# Minibinder variants against an actinomycete polyketide cyclase

The binder covers a surface of an actinomycete polyketide cyclase where a largely hydrophobic helix lies beside a set of strands rich in threonine, arginine and lysine. All structures and binding outcomes here come from computation, and none has been measured.

Target sequence: MVDRDTRGTIGDVDRLLRFVLGPGRLPEWIRASLAAKDTLLVEEGLTGTVTYRGFRAPGRYSSWRKETVTGAIAIAPDRLVVWAGHFRHIDVPLTHPVRGTVEVRAERPDRVCFAYDAGATNPERAGRVEVRLRTAQAERIAHLLTRPGPPGSGRP

Starting binder, 65 residues: NRRRREEEARVLRLFVALLFEYFKEEDGDPLSASSAARLYRKIARFVARQSDEELERLEFMFQFM

Predicted starting complex, target first:
Amino acid sequence: MVDRDTRGTIGDVDRLLRFVLGPGRLPEWIRASLAAKDTLLVEEGLTGTVTYRGFRAPGRYSSWRKETVTGAIAIAPDRLVVWAGHFRHIDVPLTHPVRGTVEVRAERPDRVCFAYDAGATNPERAGRVEVRLRTAQAERIAHLLTRPGPPGSGRP
Amino acid sequence: NRRRREEEARVLRLFVALLFEYFKEEDGDPLSASSAARLYRKIARFVARQSDEELERLEFMFQFM
């Protein structure tokens, strides 16, 4: 059911969530490290969830945990950054083999999912992590990231 | 103030119900208990900081969502 008299209600919920969960912005040291003229996409203030499955870190274990977050996505020619819940979940070169450990999927036109193994970038960790963020550009993000590979492998 | 606390409780319940609807279709799984408790505390803190007028506006807005 679509309520036309409250069309702006979803935008109000996002604003309230940003007050409760944080602004979902990239920290300044990450923003400064991105070449602004080369950046293909930056989206901040996104709402979503993070799901941890079989997660293990020093002194911690969780078979399953899901939490709400705010976060951000940045894509540059050779870099993907996914920030959520005050944590840098993904920050990988797109041409490095580690990119292949990150799955990206537009689950809906307005929701993108990044799934990765926690141990792939931090050997002291294990388990599976899924970051889902609401964005109107979900399909474009998935498209920009559909062809990861080593340098020179940009064939269709 | 008892009246203020009762209004905070009503707004908190409405806000929580709204968030469950907002996230209902994301992936089918509910928040974990510890994560839900953390979110609830953050919402309660946000509600407690609002002026009486802001709280009344929030209650009105949430009832028509």
């Amino acid at each position: 059911m679509v309520d036309r008299d409250t069309r702006g209600t979803i935008g109000d919920v996002d604003r309230l969530l940003r007050f409760v969960l944080g602004p979902g912005r990239l920290p300044e040291w990450i923003r400064a490290s991105l070449a602004a003229k080369d950046t293909l996409l930056v989206e901040e203030g996104l709402t979503g969830t993070v799901t941890y499955r079989g997660f293990r870190a020093p002194g911690r274990y969780s078979s399953w945990r899901k939490e709400t977050v705010t976060g951000a996505i940045a894509i540059a020619p050779d870099r993907l950054v996914v920030w959520a819940g005050h944590f840098r979940h993904i920050d990988v070169p797109l041409t490095h083999p580690v990119r292949g450990t990150v799955e990206v999927r537009a689950e809906r036109p307005d929701r993108v999912c990044f799934a990765y193994d926690a141990g792939a970038t931090n050997p002291e960790r294990a388990g599976r992590v899924e970051v889902r963020l609401r964005t109107a550009q979900a399909e474009r993000i998935a498209h920009l990231l559909t062809r990861p590979g080593p340098p020179g492998s940009g064939r269709p | 103030n008892r009246r203020r606390r009762e209004e905070e409780a009503r707004v908190l319940r409405l806000f929580v119900a709204l968030l469950f609807e907002y996230f209902k279709e994301e992936d089918g799984d509910p928040l974990s208990a510890s994560s839900a408790a953390r979110l609830y505390r953050k919402i309660a803190r946000f509600v407690a900081r609002q002026s009486d007028e802001e709280l009344e506006r929030l209650e009105f807005m949430f009832q028509f969502m």

The binder has three helices. Its first runs from target Leu16, Leu17 and Val20 toward Arg111 and Arg134, and the loop after it follows the target strand from Trp64 to Thr68. The second and third helices add contacts with the target helix. Each mutant is made from, and compared with, the parent sequence, meaning the best design so far.

Mutant 1. E26R+L31P changes binder Glu26, which forms salt bridges from the first helix to target Arg111 and Arg134, and loop residue Leu31, which lies along target Lys66, Glu67 and Thr68. Predicted binding is reduced. No reliable pose emerges. An arginine facing arginines may be repelled, and proline may distort the loop, but the two effects cannot be separated.

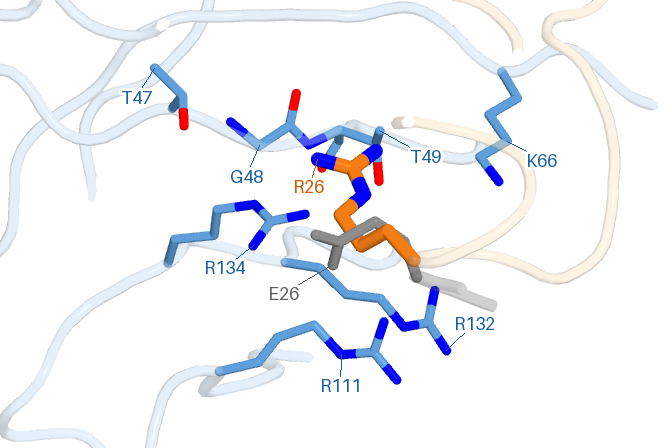
E26R laid onto the parent pose near target Arg111, Arg132 and Arg134, with the old side chain gray, the new one orange and target residues blue. Throughout, dashed lines are the polar contacts of just the one model drawn; only those that persist from model to model count as bonds in the text.

Mutant 2. E25I+E26Y replaces neighboring glutamates in the first helix: Glu25, whose backbone hydrogen-bonds to target Arg108, and the salt-bridging Glu26. The mutant is inferior by the score. Its placement on the target is uncertain, so no contacts show which of the bulky, uncharged replacements is responsible.

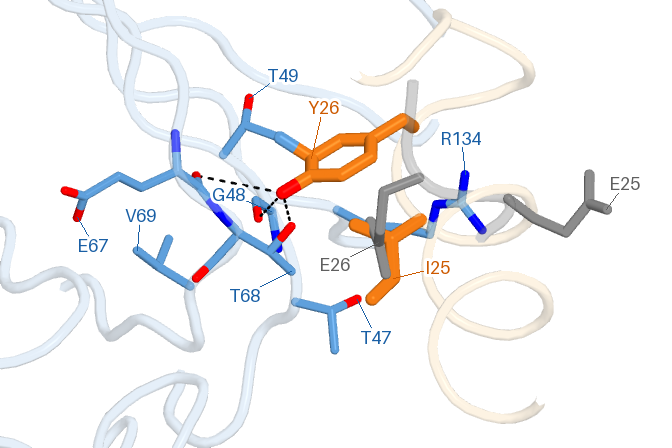
E25I+E26Y with target Thr47, Thr49, Thr68 and Arg134.

Mutant 3. In L19S+L39Y, binder Leu19 of the first helix rests on target Leu17, while Leu39 of the second only grazes target Val20, Leu21 and Thr68. The pair is computed to be unfavorable, with no dependable pose. Serine probably gives up a hydrophobic contact, and tyrosine may be too large for its space.

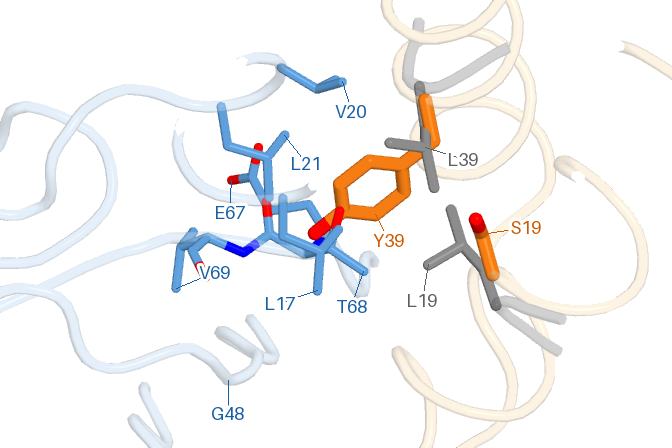
L19S+L39Y laid onto the parent pose near target Leu17, Val20, Leu21 and Thr68.

Mutant 4. E26Q+D29Q puts neutral amides in place of binder Glu26, the partner of target Arg111 and Arg134, and loop residue Asp29, whose backbone bonds to target Lys66. These changes are predicted to impair binding. The complex is poorly defined, though removing two acids may weaken attraction to this basic surface without adding packing in return.

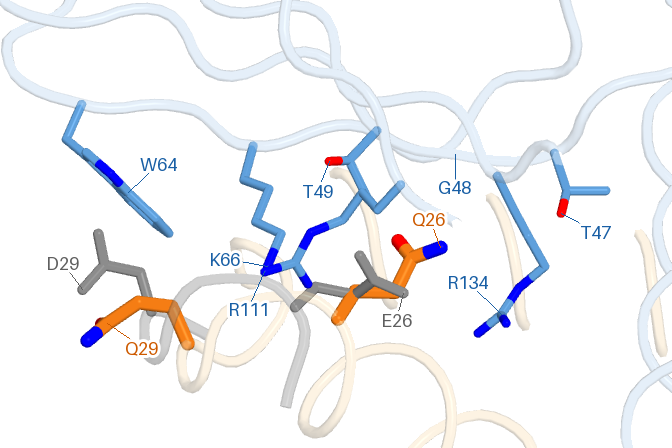
E26Q+D29Q with target Lys66, Arg111 and Arg134.

Mutant 5. L18I+D27N alters the first helix at Leu18, which brushes target Val13, and Asp27, which forms salt bridges with target Lys66 and Arg132. By the score, this mutant is inferior. It cannot be placed with confidence. Asparagine keeps the shape of aspartate without its charge, so lost salt bridges are a plausible cause, though isoleucine may contribute.

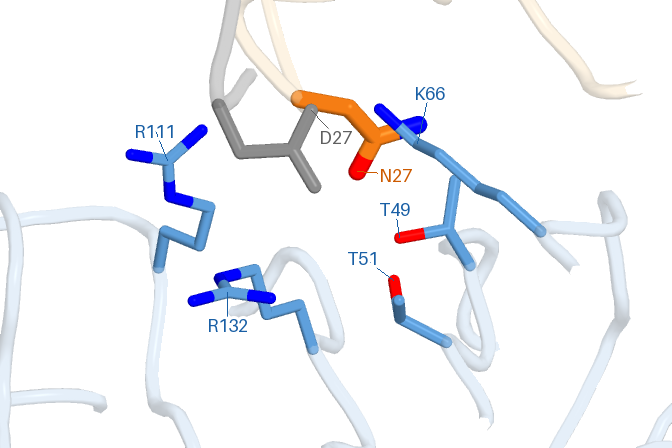
D27N laid onto the parent pose near target Lys66, Arg111 and Arg132.

Mutant 6. D27L alone substitutes a hydrophobic side chain for the aspartate that pairs with target Lys66 and Arg132. The change is computed to be unfavorable. There is no trustworthy pose, but the loss belongs to this position, probably because leucine cannot complement the positive charges around it.

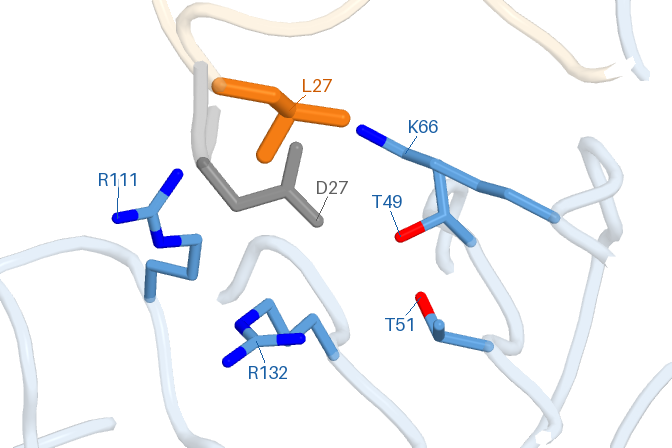
D27L laid onto the parent pose near target Thr49, Lys66 and Arg132.

Mutant 7. D27E+S32Y lengthens the same salt-bridging acid and replaces loop residue Ser32, which touches target Trp64 and hydrogen-bonds to the backbone of target Lys66. Predicted binding is reduced, and the binding geometry is unresolved. Since the charge is preserved, the cause may be the extra reach of glutamate, the bulk of tyrosine against the strand, or both.

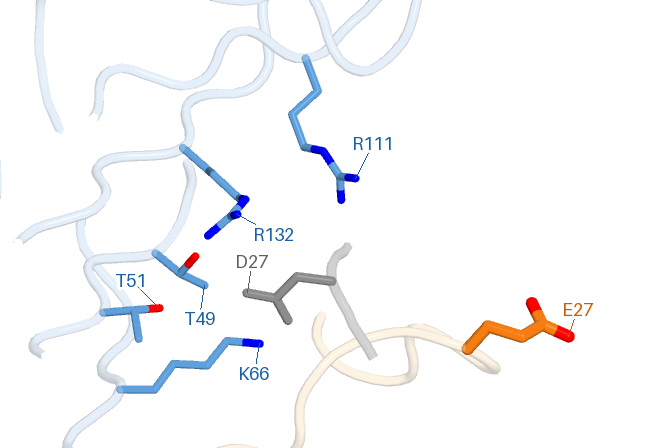
D27E laid onto the parent pose near target Thr51, Lys66 and Arg132.

Mutant 8. F23T+F64L removes two binder rings: Phe23 in the first helix, which lies on target Thr49 and Thr68, and Phe64 in the third, which just reaches target Asp3. Predicted binding is essentially unchanged, and the parent sequence stays. Binder Thr23 hydrogen-bonds to target Thr68, binder Tyr22 gains a bond to target Arg134, and the new leucine has no steady contact. The polar contacts may offset the lost packing.

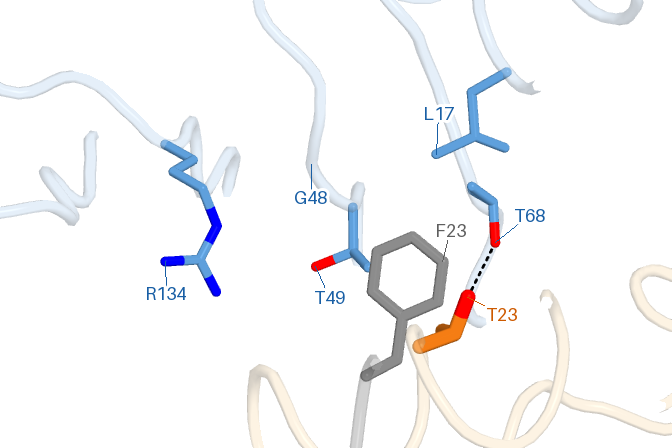
F23T with target Leu17, Thr49 and Thr68.

Mutant 9. A9E+F23L changes Ala9, a first-helix residue with no regular target contact, along with the ring that covers target Thr49 and Thr68. The mutant is about level by the score and is not carried forward. Neither new side chain engages the target steadily, which suggests that the ring at binder position 23 contributes little in this parent.

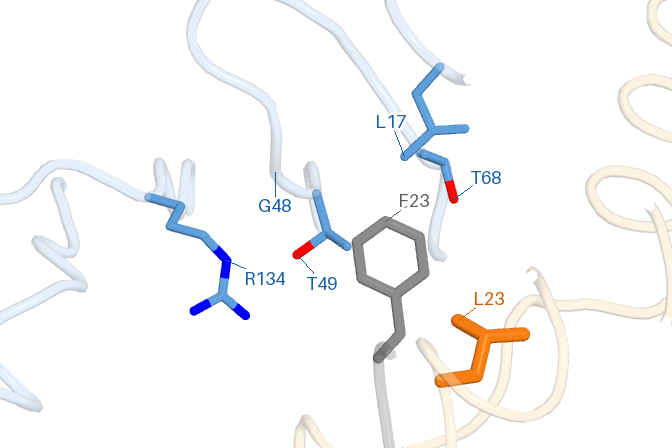
F23L with target Leu17, Thr49 and Thr68.

Mutant 10. I43Y replaces a second-helix isoleucine that sits against target Val20. It is predicted to impair binding. No convincing pose is found. A long ring ending in a hydroxyl may fit poorly where a compact aliphatic side chain meets the target helix.

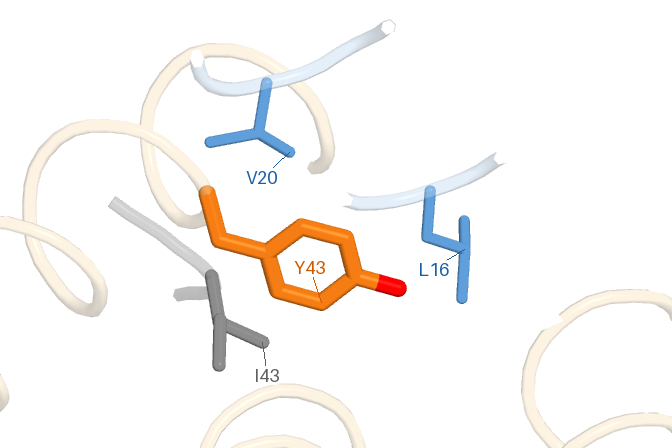
I43Y with target Leu16 and Val20.

Mutant 11. S35A takes the hydroxyl from Ser35 in the second helix, which bonds to the backbone of target Lys66 and touches target Glu67. The change is computed to be roughly neutral and is not kept. Alanine still touches Glu67, and binder Tyr22 gains a hydrogen bond to target Arg134. The serine's bond appears dispensable or compensated.

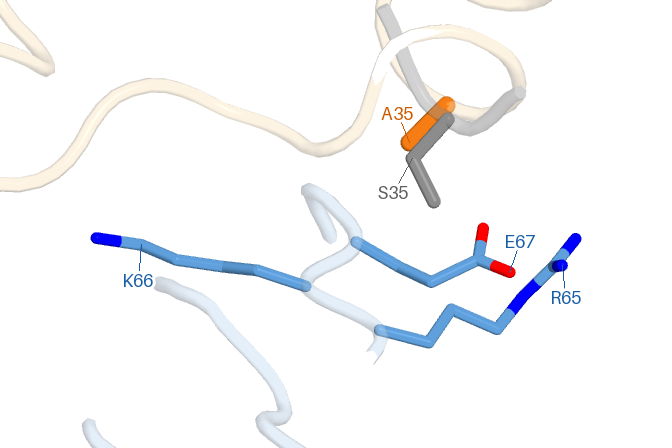
S35A with target Arg65, Lys66 and Glu67.

Mutant 12. E25A+L31K changes binder Glu25, with its backbone bond to target Arg108, and Leu31, which lies along target Lys66 to Thr68. The result is inferior by the score, and its pose is uncertain. Alanine could still make a backbone bond, so a lysine close to target Lys66 is the more obvious suspect, although neither change is tested alone.

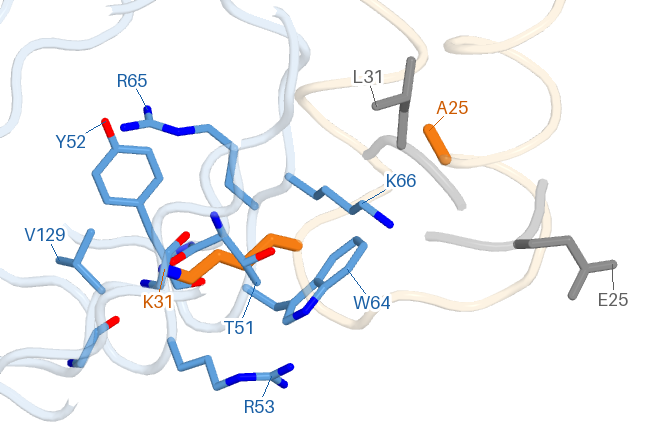
E25A+L31K laid onto the parent pose near target Arg53, Trp64, Arg65 and Lys66.

Mutant 13. D29E+S32D changes two loop residues that hydrogen-bond with target Lys66, of which Ser32 also touches target Trp64. Predicted binding is improved, and this becomes the parent sequence. Binder Glu29 keeps the backbone bond and adds a salt bridge to target Arg53. Binder Asp32 contacts target Trp64 and Arg65 and still bonds to the Lys66 backbone, though the bond between the two main chains is lost. Binder Tyr22 gains a bond to target Arg134. A longer acid and an added negative charge plausibly suit this basic patch, but the credit cannot be divided.

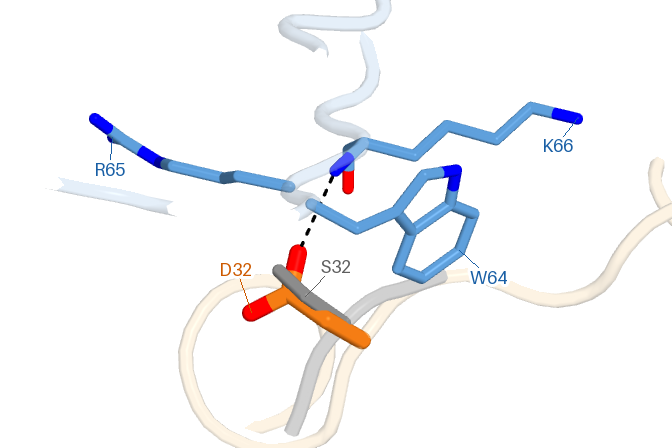
S32D with target Trp64, Arg65 and Lys66.

Mutant 14. F15K puts lysine in place of a first-helix phenylalanine that covers target Leu16 and Val20. The change is computed to be strongly unfavorable. The binder has no reliable placement, probably because the change both removes a broad nonpolar contact and brings a charge against the hydrophobic face of the target helix.

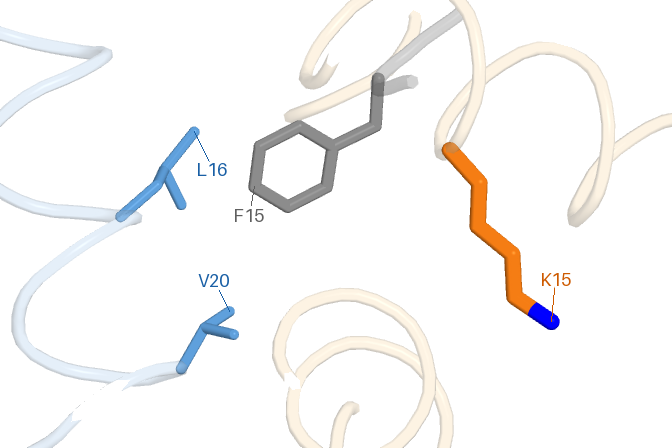
F15K laid onto the parent pose near target Leu16 and Val20.

Mutant 15. E26W replaces binder Glu26, which in this parent makes only a backbone hydrogen bond to target Arg111. The mutant is superior by the score and is carried forward. Tryptophan keeps that bond, adds one to the backbone of target Asp110, and lies against target Gly48, Arg111, Arg132, Leu133 and Arg134. Nearby, binder Asp27 gains contacts with target Thr49 and Arg111, while binder Tyr22 and Glu29 lose their hydrogen bonds to target Arg134 and Lys66, respectively. A broad indole can pack against arginine side chains and also donate a hydrogen bond, which likely explains the gain. The earlier replacements here, including tyrosine, each came with a second change in a different parent and are not directly comparable.

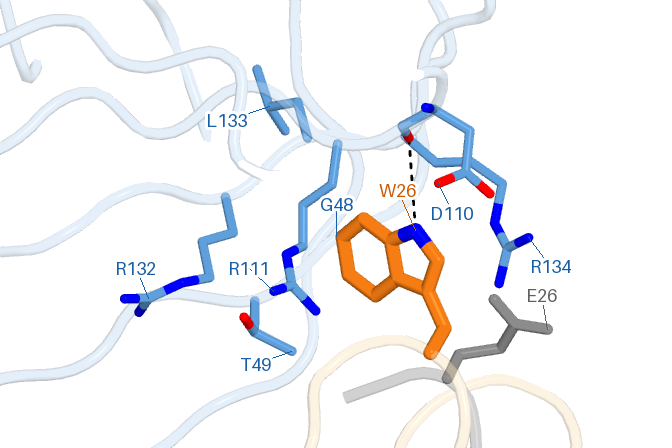
E26W with target Gly48, Asp110, Arg111, Arg132 and Arg134.

Mutant 16. L18V+D32P changes binder Leu18, now in marginal contact with target Leu17, and Asp32, which touches target Arg65 and bonds to the Lys66 backbone. Predicted binding is greatly improved, giving a new parent sequence. The pose shifts, with binder Val18 against target Val13 and binder Pro32 against target Trp64. Binder Leu19 reaches target Leu16, and binder Tyr22 and Trp26 gain hydrogen bonds to target Arg134 and Thr49, respectively. Binder Asp27 loses its contacts with target Thr49 and Arg111. Proline may stiffen the loop while the smaller valine lets the first helix settle, but neither effect is isolated.

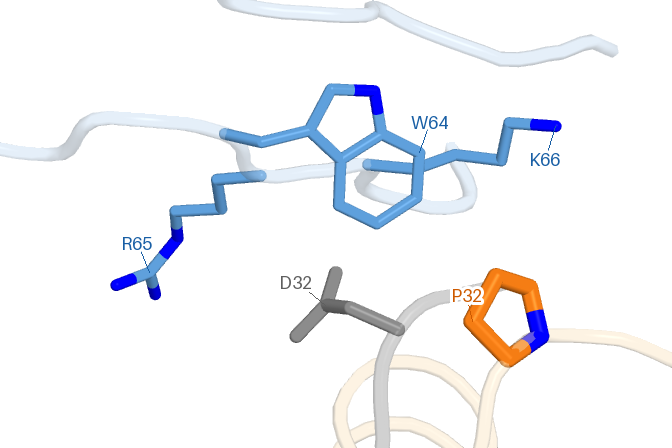
D32P with target Trp64, Arg65 and Lys66.

Mutant 17. F46W enlarges a second-helix ring that rests on target Phe19 and Val20. It is predicted to impair binding severely. In a shifted pose, tryptophan touches target Leu16 and Phe19 but leaves Val20. Binder Phe15 loses target Leu16 and Val20, and binder Leu19 also loses Leu16. The larger ring may be pushing the first helix off its hydrophobic seat.

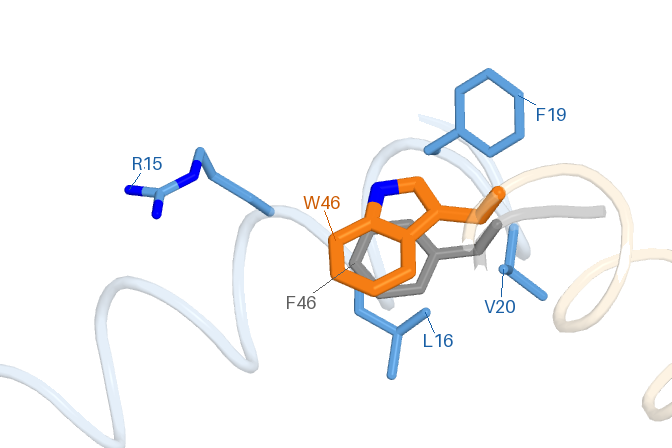
F46W near target Leu16, Phe19 and Val20, with the parent binder laid onto the new pose.

Mutant 18. R38K shortens Arg38 in the second helix, which forms a salt bridge with target Glu67, bonds to the Lys66 backbone and lies against target Arg65 despite their like charges. The mutant is far inferior by the score. Lysine stays near Arg65 but makes none of the favorable contacts. The pose shifts, taking binder Phe15 off target Leu16 and Val20 and binder Leu19 off Leu16, and a regained salt bridge from binder Glu29 to target Arg53 does not compensate. Arginine's flat, hydrogen-bonding guanidinium group seems to supply something that charge alone cannot.

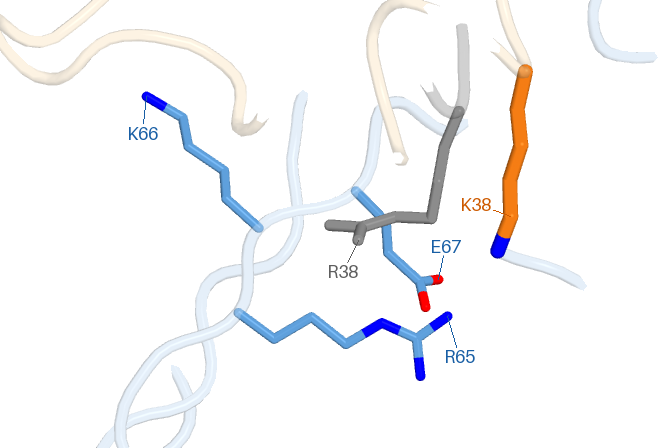
R38K with target Arg65, Lys66 and Glu67.

Mutant 19. P32S+R38V restores serine where binder Pro32 meets target Trp64 and replaces the arginine that engages target Arg65 to Glu67. Predicted binding is sharply reduced. Serine contacts target Trp64 and Arg65 and recovers its bonds to the Lys66 backbone, but valine finds no steady partner. The binder shifts again, and its Phe15 and Leu19 lose the same contacts as in R38K. That resemblance points to the missing arginine, although losing proline may also matter.

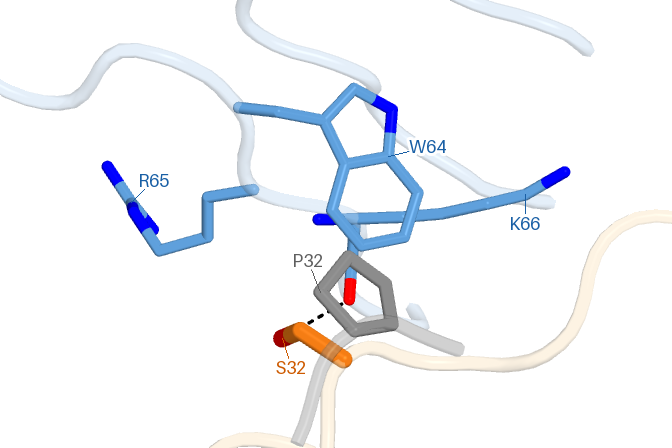
P32S near target Trp64, Arg65 and Lys66, with the parent binder laid onto the new pose.

The best design overall is mutant 16, which carries L18V+E26W+D29E+S32P relative to the start. Its predicted binding is far better than that of the starting binder, and its interface is modelled with confidence.

Final binder: NRRRREEEARVLRLFVAVLFEYFKEWDGEPLPASSAARLYRKIARFVARQSDEELERLEFMFQFM

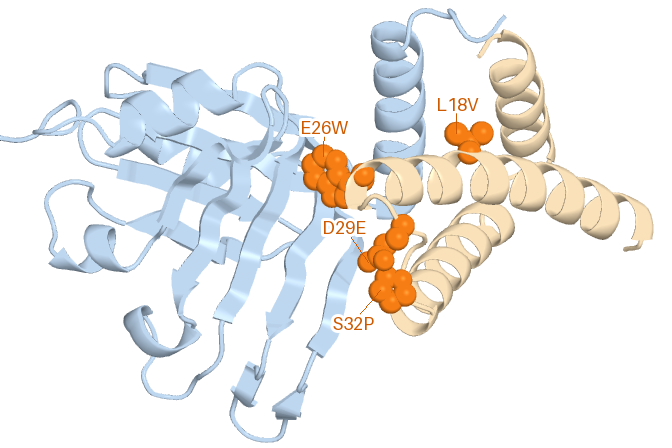
The whole final complex, with the target pale blue, the binder pale orange and the side chains that differ from the start as orange spheres.

On the target helix, the predictions favor closely fitted hydrophobic side chains. Binder Phe15, Val18, Leu19, Ile43 and Phe46 together cover target Val13, Leu16, Leu17, Phe19 and Val20. Binder Tyr22 spans helix and strands, and binder Leu58, Met61, Phe62 and Met65 extend the hydrophobic cover, though none of these five is varied.

On the target strands, the predictions favor tryptophan at binder position 26 among the arginines, aspartate at 27 beside target Lys66, and arginine at 38 against target Arg65 to Glu67. Proline at binder position 32 is favored in combination with Val18, while the support for Glu29 comes only from its pairing with Asp32. Binder positions 23 and 35 tolerate smaller side chains, at least in the starting design.

The changes to avoid, according to the predictions, are lysine at binder position 15, bulkier aromatic side chains at 43 or 46, a hydrophobic replacement for the acid at 27, and shorter substitutes for the arginine at 38, even one that keeps its charge.